# Fitting a nanobody to PemK

This site on the growth inhibitor PemK from Thioalkalivibrio poses a mixed chemical problem. Its loops offer small side chains and exposed backbone alongside positively charged lysines and an arginine, so a binder meets nonpolar, polar and charged groups close together.

Target sequence: MRRGDIVTVAAPGAYGKPRPAVVIQGDSLNQADPSSTIVALMTSAPVDAPLLRLTVPANEETGLRTTSQVQVNRILTLPVAKVGQTIGRLNDRQMVELNRLLAVVIGLT

Starting nanobody: DVQLVESGGGLVQPGGSLRLSCAASESISSSNFMAWYRQGPGEQRELVAVIFGNGNIFYADSVKGRFTISRDNAKNMVYLLMSNLRPEDTAVYYCNRDDLPPWGQGTQVTVSS

The two are predicted to dock like this:
């Protein structure tokens, strides 16, 4: 899996159901430490929160069935064993916006 | 729409075993995941186990080590082998594909002495 891949994950706890997520861990780490990765969860329950959400359309490139949002502040480290196969990817424009939002959310700006 | 029919539930004593089956009306080989959920009396539906298309498997902590999910893509079947059953495992069990409707009627599992 690579940074920007959309995957389905089984997040910890009694919380429900497998969710789409975007891989945000850098690819050098994805290669060097294949036991875990870092993701941001996605949801199909949209809210108007442009500093915390990146809207991603449902299409063949994303593999989503419903327009969804990346919850940029909901970052998890997961064992790769809790990650399903890649179903799609973000495009370059979406990755630029994701990177911008991540920098804001984790205080790098 | 994929129709899913759960079966194999029943009454069993604590410590017993059951194998649940889920028959799908269409191929499941392209599914992103198949999952088992359960809902006890007055409770919310909770995730029990997931099998992803890449073969990775997830279990809820409450069933880990006791339950085994599997799939047979050639037969369009998903299974849940339940071992060392406890009264708290009493619920209606549902299988599901990719978290999409429709949901089946489920199969009742009752663990009682």
């Amino acid at each position: 899996m690579r940074r920007g891949d959309i995957v389905t994950v089984a997040a910890p706890g009694a919380y429900g159901k497998p969710r789409p997520a975007v891989v945000i861990q850098g690819d050098s780490l994805n290669q060097a430490d294949p036991s875990s990765t870092i993701v941001a969860l996605m949801t199909s329950a949209p809210v108007d929160a442009p500093l915390l959400r990146l809207t991603v359309p449902a299409n063949e490139e994303t593999g989503l069935r419903t327009t969804s949002q990346v919850q940029v502040n909901r970052i998890l480290t997961l064992p790769v064993a809790k990650v399903g196969q890649t179903i799609g990817r973000l495009n370059d424009r979406q990755m630029v916006e994701l990177n911008r939002l991540l920098a804001v959310v984790i205080g790098l700006t | 729409d994929v129709q899913l029919v759960e079966s194999g539930g029943g009454l069993v004593q604590p410590g017993g075993s059951l194998r649940l089956s889920c028959a799908a009306s269409e191929s499941i080989s392209s599914s992103n995941f198949m999952a088992w959920y359960r809902q006890g009396p007055g409770e919310q539906r909770e995730l029990v186990a997931v099998i992803f298309g890449n073969g990775n498997i997830f279990y809820a902590d409450s069933v880990k080590g006791r339950f085994t999910i599997s799939r047979d893509n050639a037969k369009n079947m998903v299974y849940l082998l339940m071992s060392n059953l406890r009264p708290e495992d009493t619920a209606v069990y549902y299988c599901n594909r990719d978290d999409l409707p429709p949901w089946g009627q489920g199969t009742q599992v009752t663990v009682s002495s």

All structures and binding effects here are computed rather than measured. Numbering is sequential along each chain, and residues belong to the nanobody unless marked as the target's. Each design is compared with its parent, the best design so far.

## 1. N32Y

Problem: N32, in CDR1, only grazes target T8, Q85 and I87. Does N32Y tend to improve or spoil predicted binding?

Solution: It spoils it badly. No reliable pose emerges, perhaps because the rigid ring is hard to accommodate here.

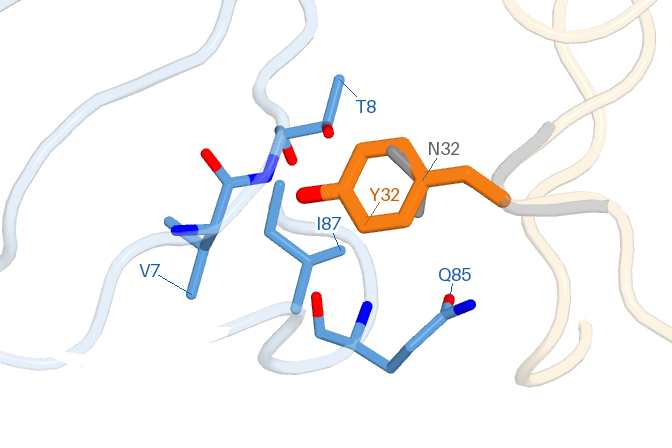
N32Y on the parent's pose near target T8, Q85 and I87, with the old side chain gray, the new orange and the target blue. Each close-up shows one of several predicted models, with close polar atoms joined by dashes; the description keeps to bonds found in a majority of the models.

## 2. G53E+F58Y+R97Y

Problem: In CDR2, G53's backbone hydrogen-bonds to target Q85, and F58 rests against target A10 and K82. CDR3's R97 lies near the like-charged target R65. Does G53E+F58Y+R97Y outperform the parent?

Solution: No, it is predicted to underperform greatly. Without a dependable pose, the cause is unclear.

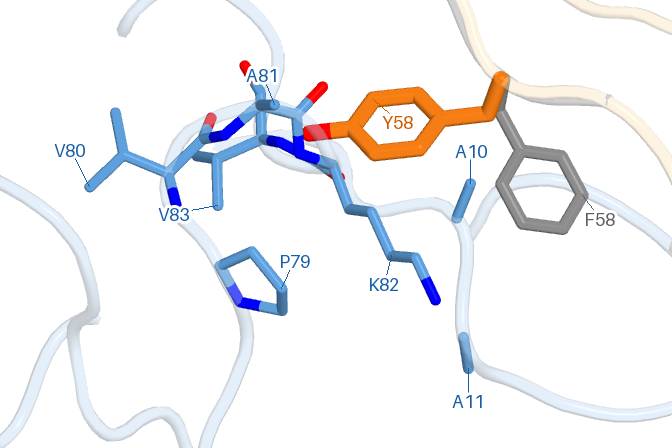
F58Y on the parent's pose near target A10 and K82.

## 3. N56Q+R97V+D99P

Problem: N56, in CDR2, hydrogen-bonds to the backbone of target V80 and V83. R97 neighbours target R65, and CDR3's D99 forms a salt bridge with target K17. Is binding better after N56Q+R97V+D99P, or not?

Solution: It is predicted to be much worse, with placement uncertain. A longer amide may miss its partners, or proline may distort CDR3.

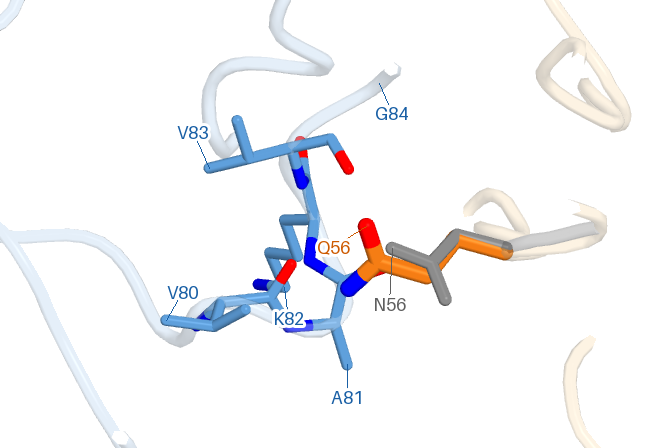
N56Q on the parent's pose near target V80 and V83.

## 4. D99L

Problem: D99 lies against target K17 and pairs with its charge. Does D99L help or harm binding?

Solution: It harms predicted binding severely, leaving no trustworthy pose. Leucine's side chain forms neither salt bridges nor hydrogen bonds, which suggests this position needs polarity.

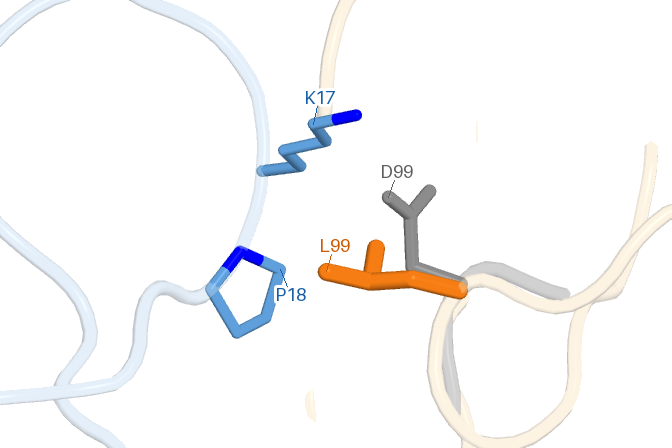
D99L on the parent's pose near target K17 and P18.

## 5. D99N

Problem: The parent still pairs D99 with target K17. What verdict would you give D99N?

Solution: Favourable: predicted binding rises sharply, and this design becomes the parent. N99 trades the salt bridge for a hydrogen bond to the backbone of target P18. The neutral amide may keep a polar contact while shedding water more cheaply than aspartate.

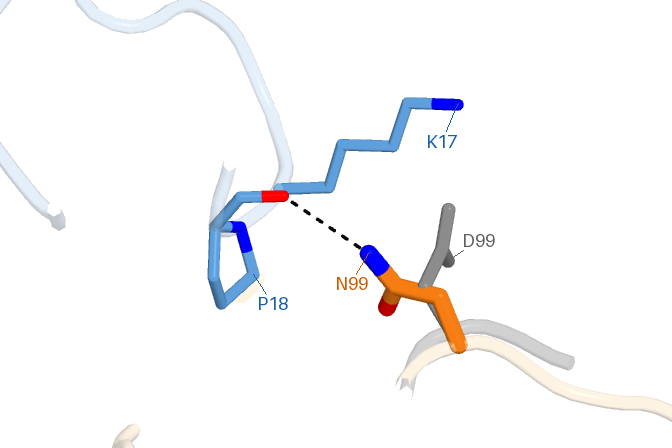
D99N beside target K17 and P18.

## 6. F33L+N56Y+L100D

Problem: CDR1's F33 covers target T8 and P18, N56 bonds to target backbone, and CDR3's L100 leans on target R65. Does F33L+N56Y+L100D leave affinity intact?

Solution: No, predicted affinity drops steeply, and the pose is unresolved. Lost packing and hydrogen bonds may outweigh any new charge attraction.

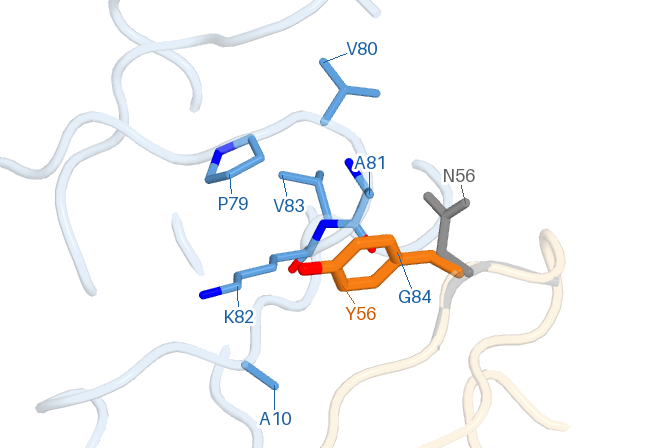
N56Y on the parent's pose near target V80, A81 and V83.

## 7. F52Q

Problem: F52, in CDR2, lies across target T8, V9, A10 and G84. Would you expect F52Q to improve or spoil binding?

Solution: It greatly spoils predicted binding, with no convincing placement. A flexible amide probably covers these small residues less well than a flat ring.

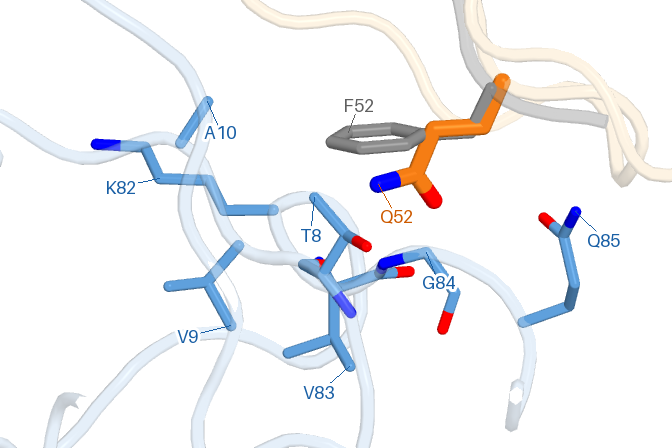
F52Q on the parent's pose near target T8, V9, A10 and G84.

## 8. N56S+F58H+L100E

Problem: N56 bonds to target backbone, F58 now spans target A10, A11, P12 and K82, and L100 touches target R65. Does N56S+F58H+L100E outperform the parent?

Solution: No, modelled binding falls far short, and its contacts are uncertain. Serine may lack reach, while the other substitutions reduce nonpolar surface.

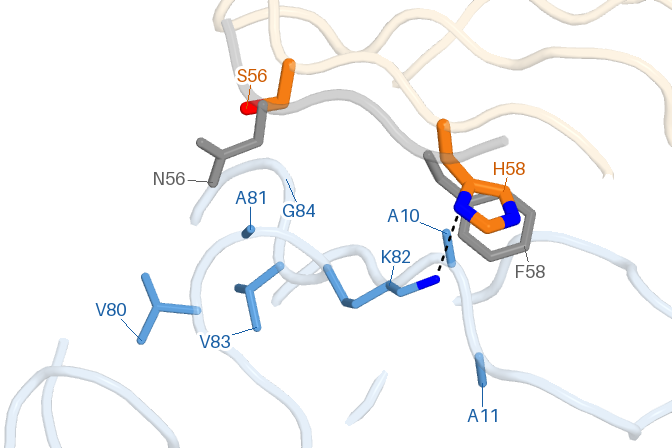
F58H and N56S near target A10, V80 and V83.

## 9. F33L+G53V+D98N

Problem: F33 meets target T8 and P18, G53 bonds to target Q85, and CDR3's D98 forms a salt bridge with target R65. Is binding better after F33L+G53V+D98N?

Solution: No, it is computed to be far worse, without a credible pose. The lost ring, crowding in CDR2 or the lost charge could each contribute.

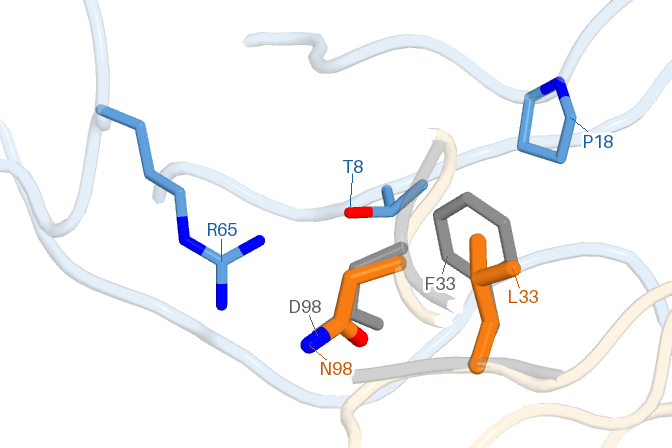
F33L and D98N on the parent's pose near target T8, P18 and R65.

## 10. N56I

Problem: N56 touches target A81 and hydrogen-bonds to the backbone of target V80 and V83. Plainly, does N56I help or harm?

Solution: It does great harm to predicted binding, and no firm pose results. Isoleucine is similar in size but branched and nonpolar, so the amide's hydrogen bonds probably matter.

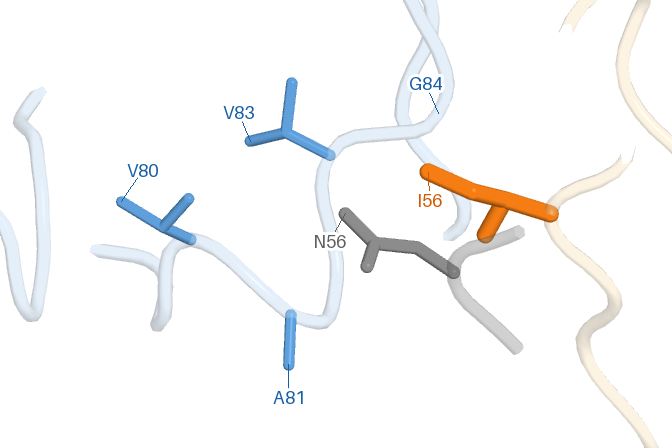
N56I near target V80, A81 and V83.

## 11. G53A+F58D+N99D

Problem: G53 bonds to target Q85, F58 covers target A10 to P12 and K82, and N99 bonds to target P18. What is your verdict on G53A+F58D+N99D?

Solution: Unfavourable: predicted binding goes far down. D58 and D99 gain salt bridges to target K82 and K17, respectively, but D58 no longer covers target A11 and P12. A53 only brushes target Q85, N32 and N54 lose their backbone hydrogen bonds to it, and N32 loses its bond to target T8. The charge pairs apparently cannot repay these losses.

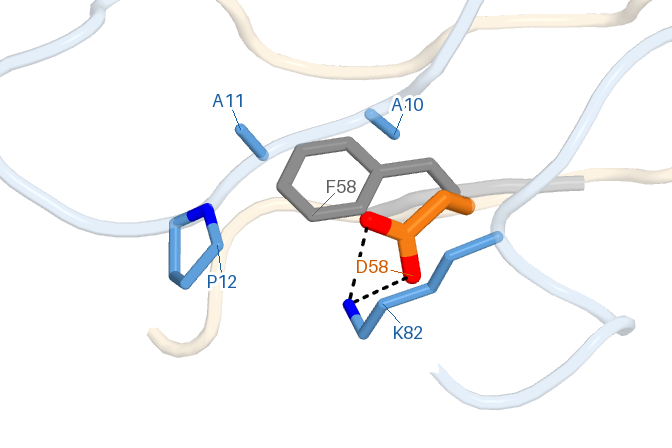
F58D near target A10, A11, P12 and K82.

## 12. S31A+N32L+D98M

Problem: CDR1's S31 skims target Q85, N32 hydrogen-bonds to target T8 and Q85 in this parent, and D98 pairs with target R65. Does affinity survive S31A+N32L+D98M intact?

Solution: No, expected affinity drops heavily. The pose is unreliable, but removing three polar side chains plausibly costs hydrogen bonds and the salt bridge.

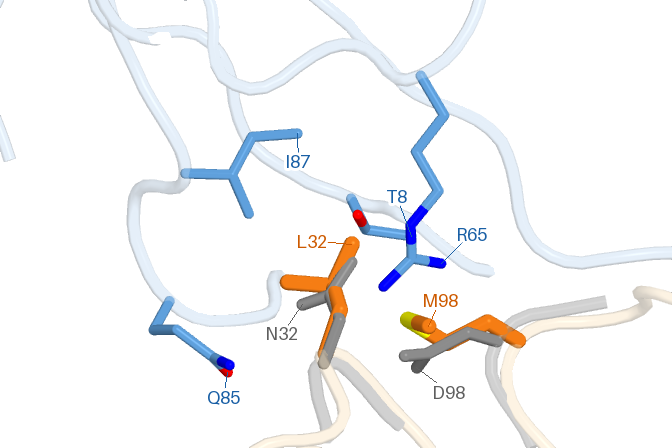
N32L and D98M on the parent's pose near target T8, R65 and Q85.

## 13. F52S

Problem: F52 still covers target T8 to A10 and G84. Does F52S tend to improve or spoil binding?

Solution: It spoils modelled binding severely, and placement is doubtful. Like glutamine, serine probably cannot replace the ring's broad nonpolar face.

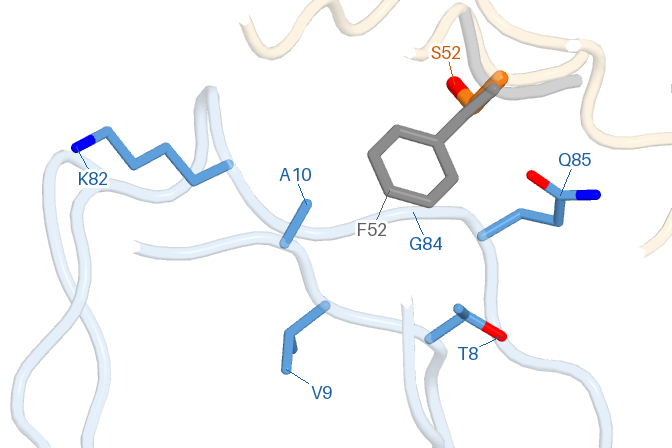
F52S on the parent's pose near target T8, V9, A10 and G84.

## 14. F52K+N54T+N56Y

Problem: F52 covers target T8 to A10, while its CDR2 neighbours N54 and N56 both hydrogen-bond to the backbone of target V83. Does F52K+N54T+N56Y outperform the parent?

Solution: No, it is predicted to trail far behind, with no settled pose. Replacing the ring and both amides likely disrupts CDR2's fit, though N54T's share is unknown.

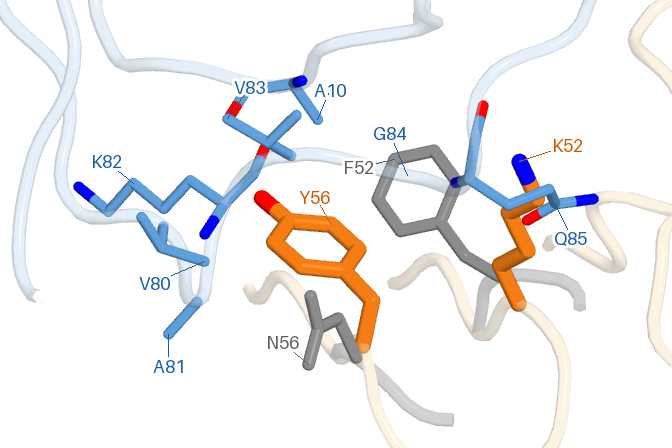
F52K and N56Y on the parent's pose near target A10, V83 and G84.

## 15. N32R+I57L+N99D

Problem: N32 bonds to target T8 and Q85, CDR2's I57 grazes target A81, and N99 bonds to target P18. Is binding better after N32R+I57L+N99D, or not?

Solution: Yes, predicted binding is better, and this design becomes the parent. R32 hydrogen-bonds to the backbone of target G63 and lies against target I87 and R65, despite the latter's like charge. L57 brushes target A81 and K82, and D99 regains its salt bridge to target K17. Elsewhere, N56 adds a bond to the backbone of target A81, and framework K64 approaches the like-charged target K82.

The new hydrogen bonds may outweigh the repulsions, but no single substitution can be credited.

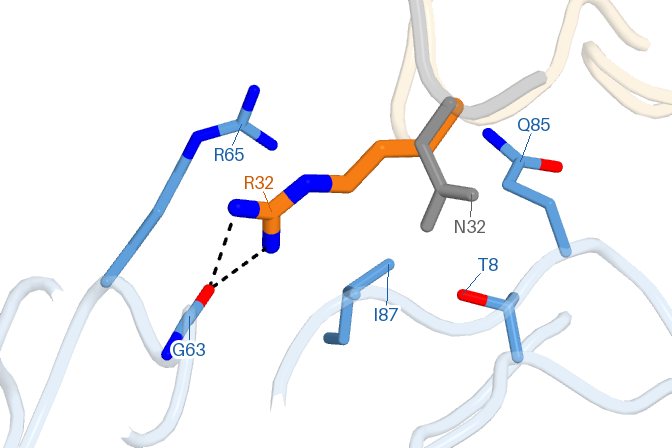
N32R near target G63, R65 and I87.

## 16. R32P+N56Y+D98L

Problem: R32 bonds to target G63, N56 to target V80, A81 and V83, and D98 pairs with target R65. Does R32P+N56Y+D98L help or harm?

Solution: It harms computed binding greatly. No pose is dependable, possibly because three polar anchors disappear together.

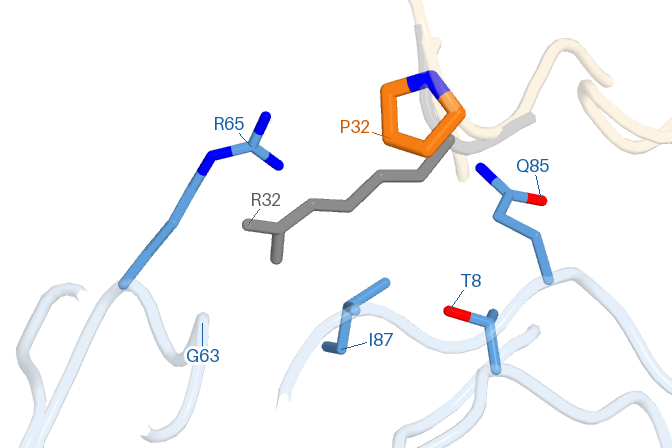
R32P on the parent's pose near target G63, R65 and I87.

## 17. R32S+N56W+F58P

Problem: R32 and N56 bond to target backbone, and F58 rests on target A10 to P12. How would you judge R32S+N56W+F58P?

Solution: Unfavourably: predicted binding falls a long way. The nanobody adopts a different pose, with W56 against target V104, P58 against target L51 and S32 lacking a steady partner. The original fit probably loses too many supports to persist.

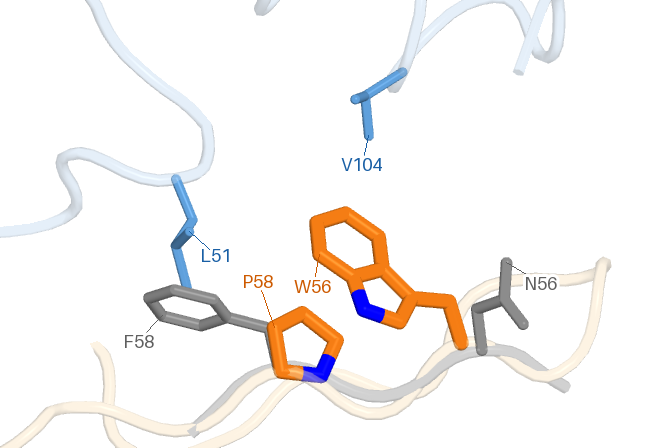
N56W and F58P near target L51 and V104, with the parent laid onto the variant's pose.

## 18. S31Q

Problem: S31 makes only glancing contact with target Q85. Does S31Q leave affinity intact?

Solution: No, predicted affinity drops. Q31 has no stable contact with the target, and so small a change in contacts does not explain the loss.

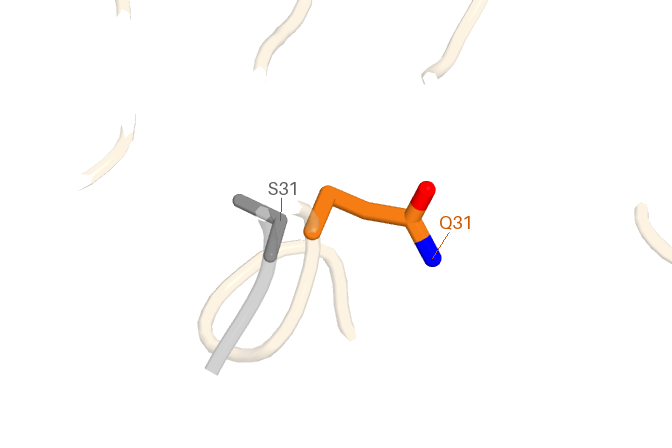
Close-up of S31Q.

## What the target asks of a binder

The best design overall is design 15, predicted to bind far better than the start, with moderate confidence in its interface. It carries N32R+I57L, position 99 having returned to aspartate.

Final sequence: DVQLVESGGGLVQPGGSLRLSCAASESISSSRFMAWYRQGPGEQRELVAVIFGNGNLFYADSVKGRFTISRDNAKNMVYLLMSNLRPEDTAVYYCNRDDLPPWGQGTQVTVSS

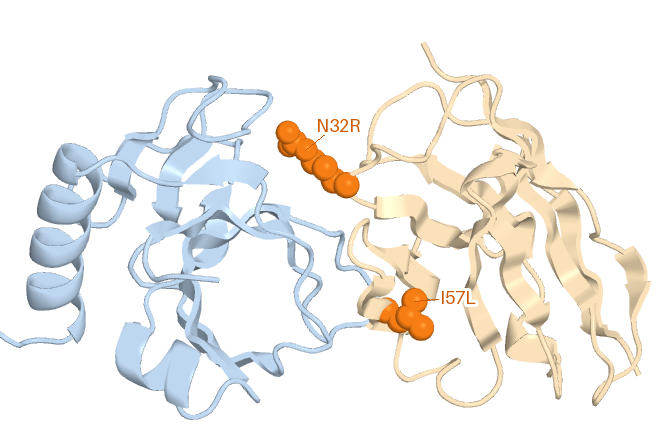
The final complex, with the target pale blue, the nanobody pale orange and side chains differing from the start as orange spheres.

The predictions favor aromatic rings over the target's small residues: F52 on target T8, V9 and G84, F58 on target A10 to P12, and F33 on target T8 and P18. Of these, only F52 is tested alone. L47 and V50, never varied, add packing around target P18.

They also favor hydrogen bonds to exposed target backbone, from the short amides of N56 and, less certainly, N54, with G53 alongside bonding to target Q85. Position 32 appears to suit a hydrogen-bonding asparagine or arginine. In CDR3, acidic D98 and nonpolar L100 meet target R65, while position 99 calls for a small polar residue. Asparagine wins the isolated comparison there, although the best design has aspartate.

The predictions argue against polar replacements for F52, nonpolar residues at 56 or 99, tyrosine at 32 and glutamine at 31. They also caution against judging by charge alone: added salt bridges can accompany weaker predicted binding when packing and hydrogen bonds are lost.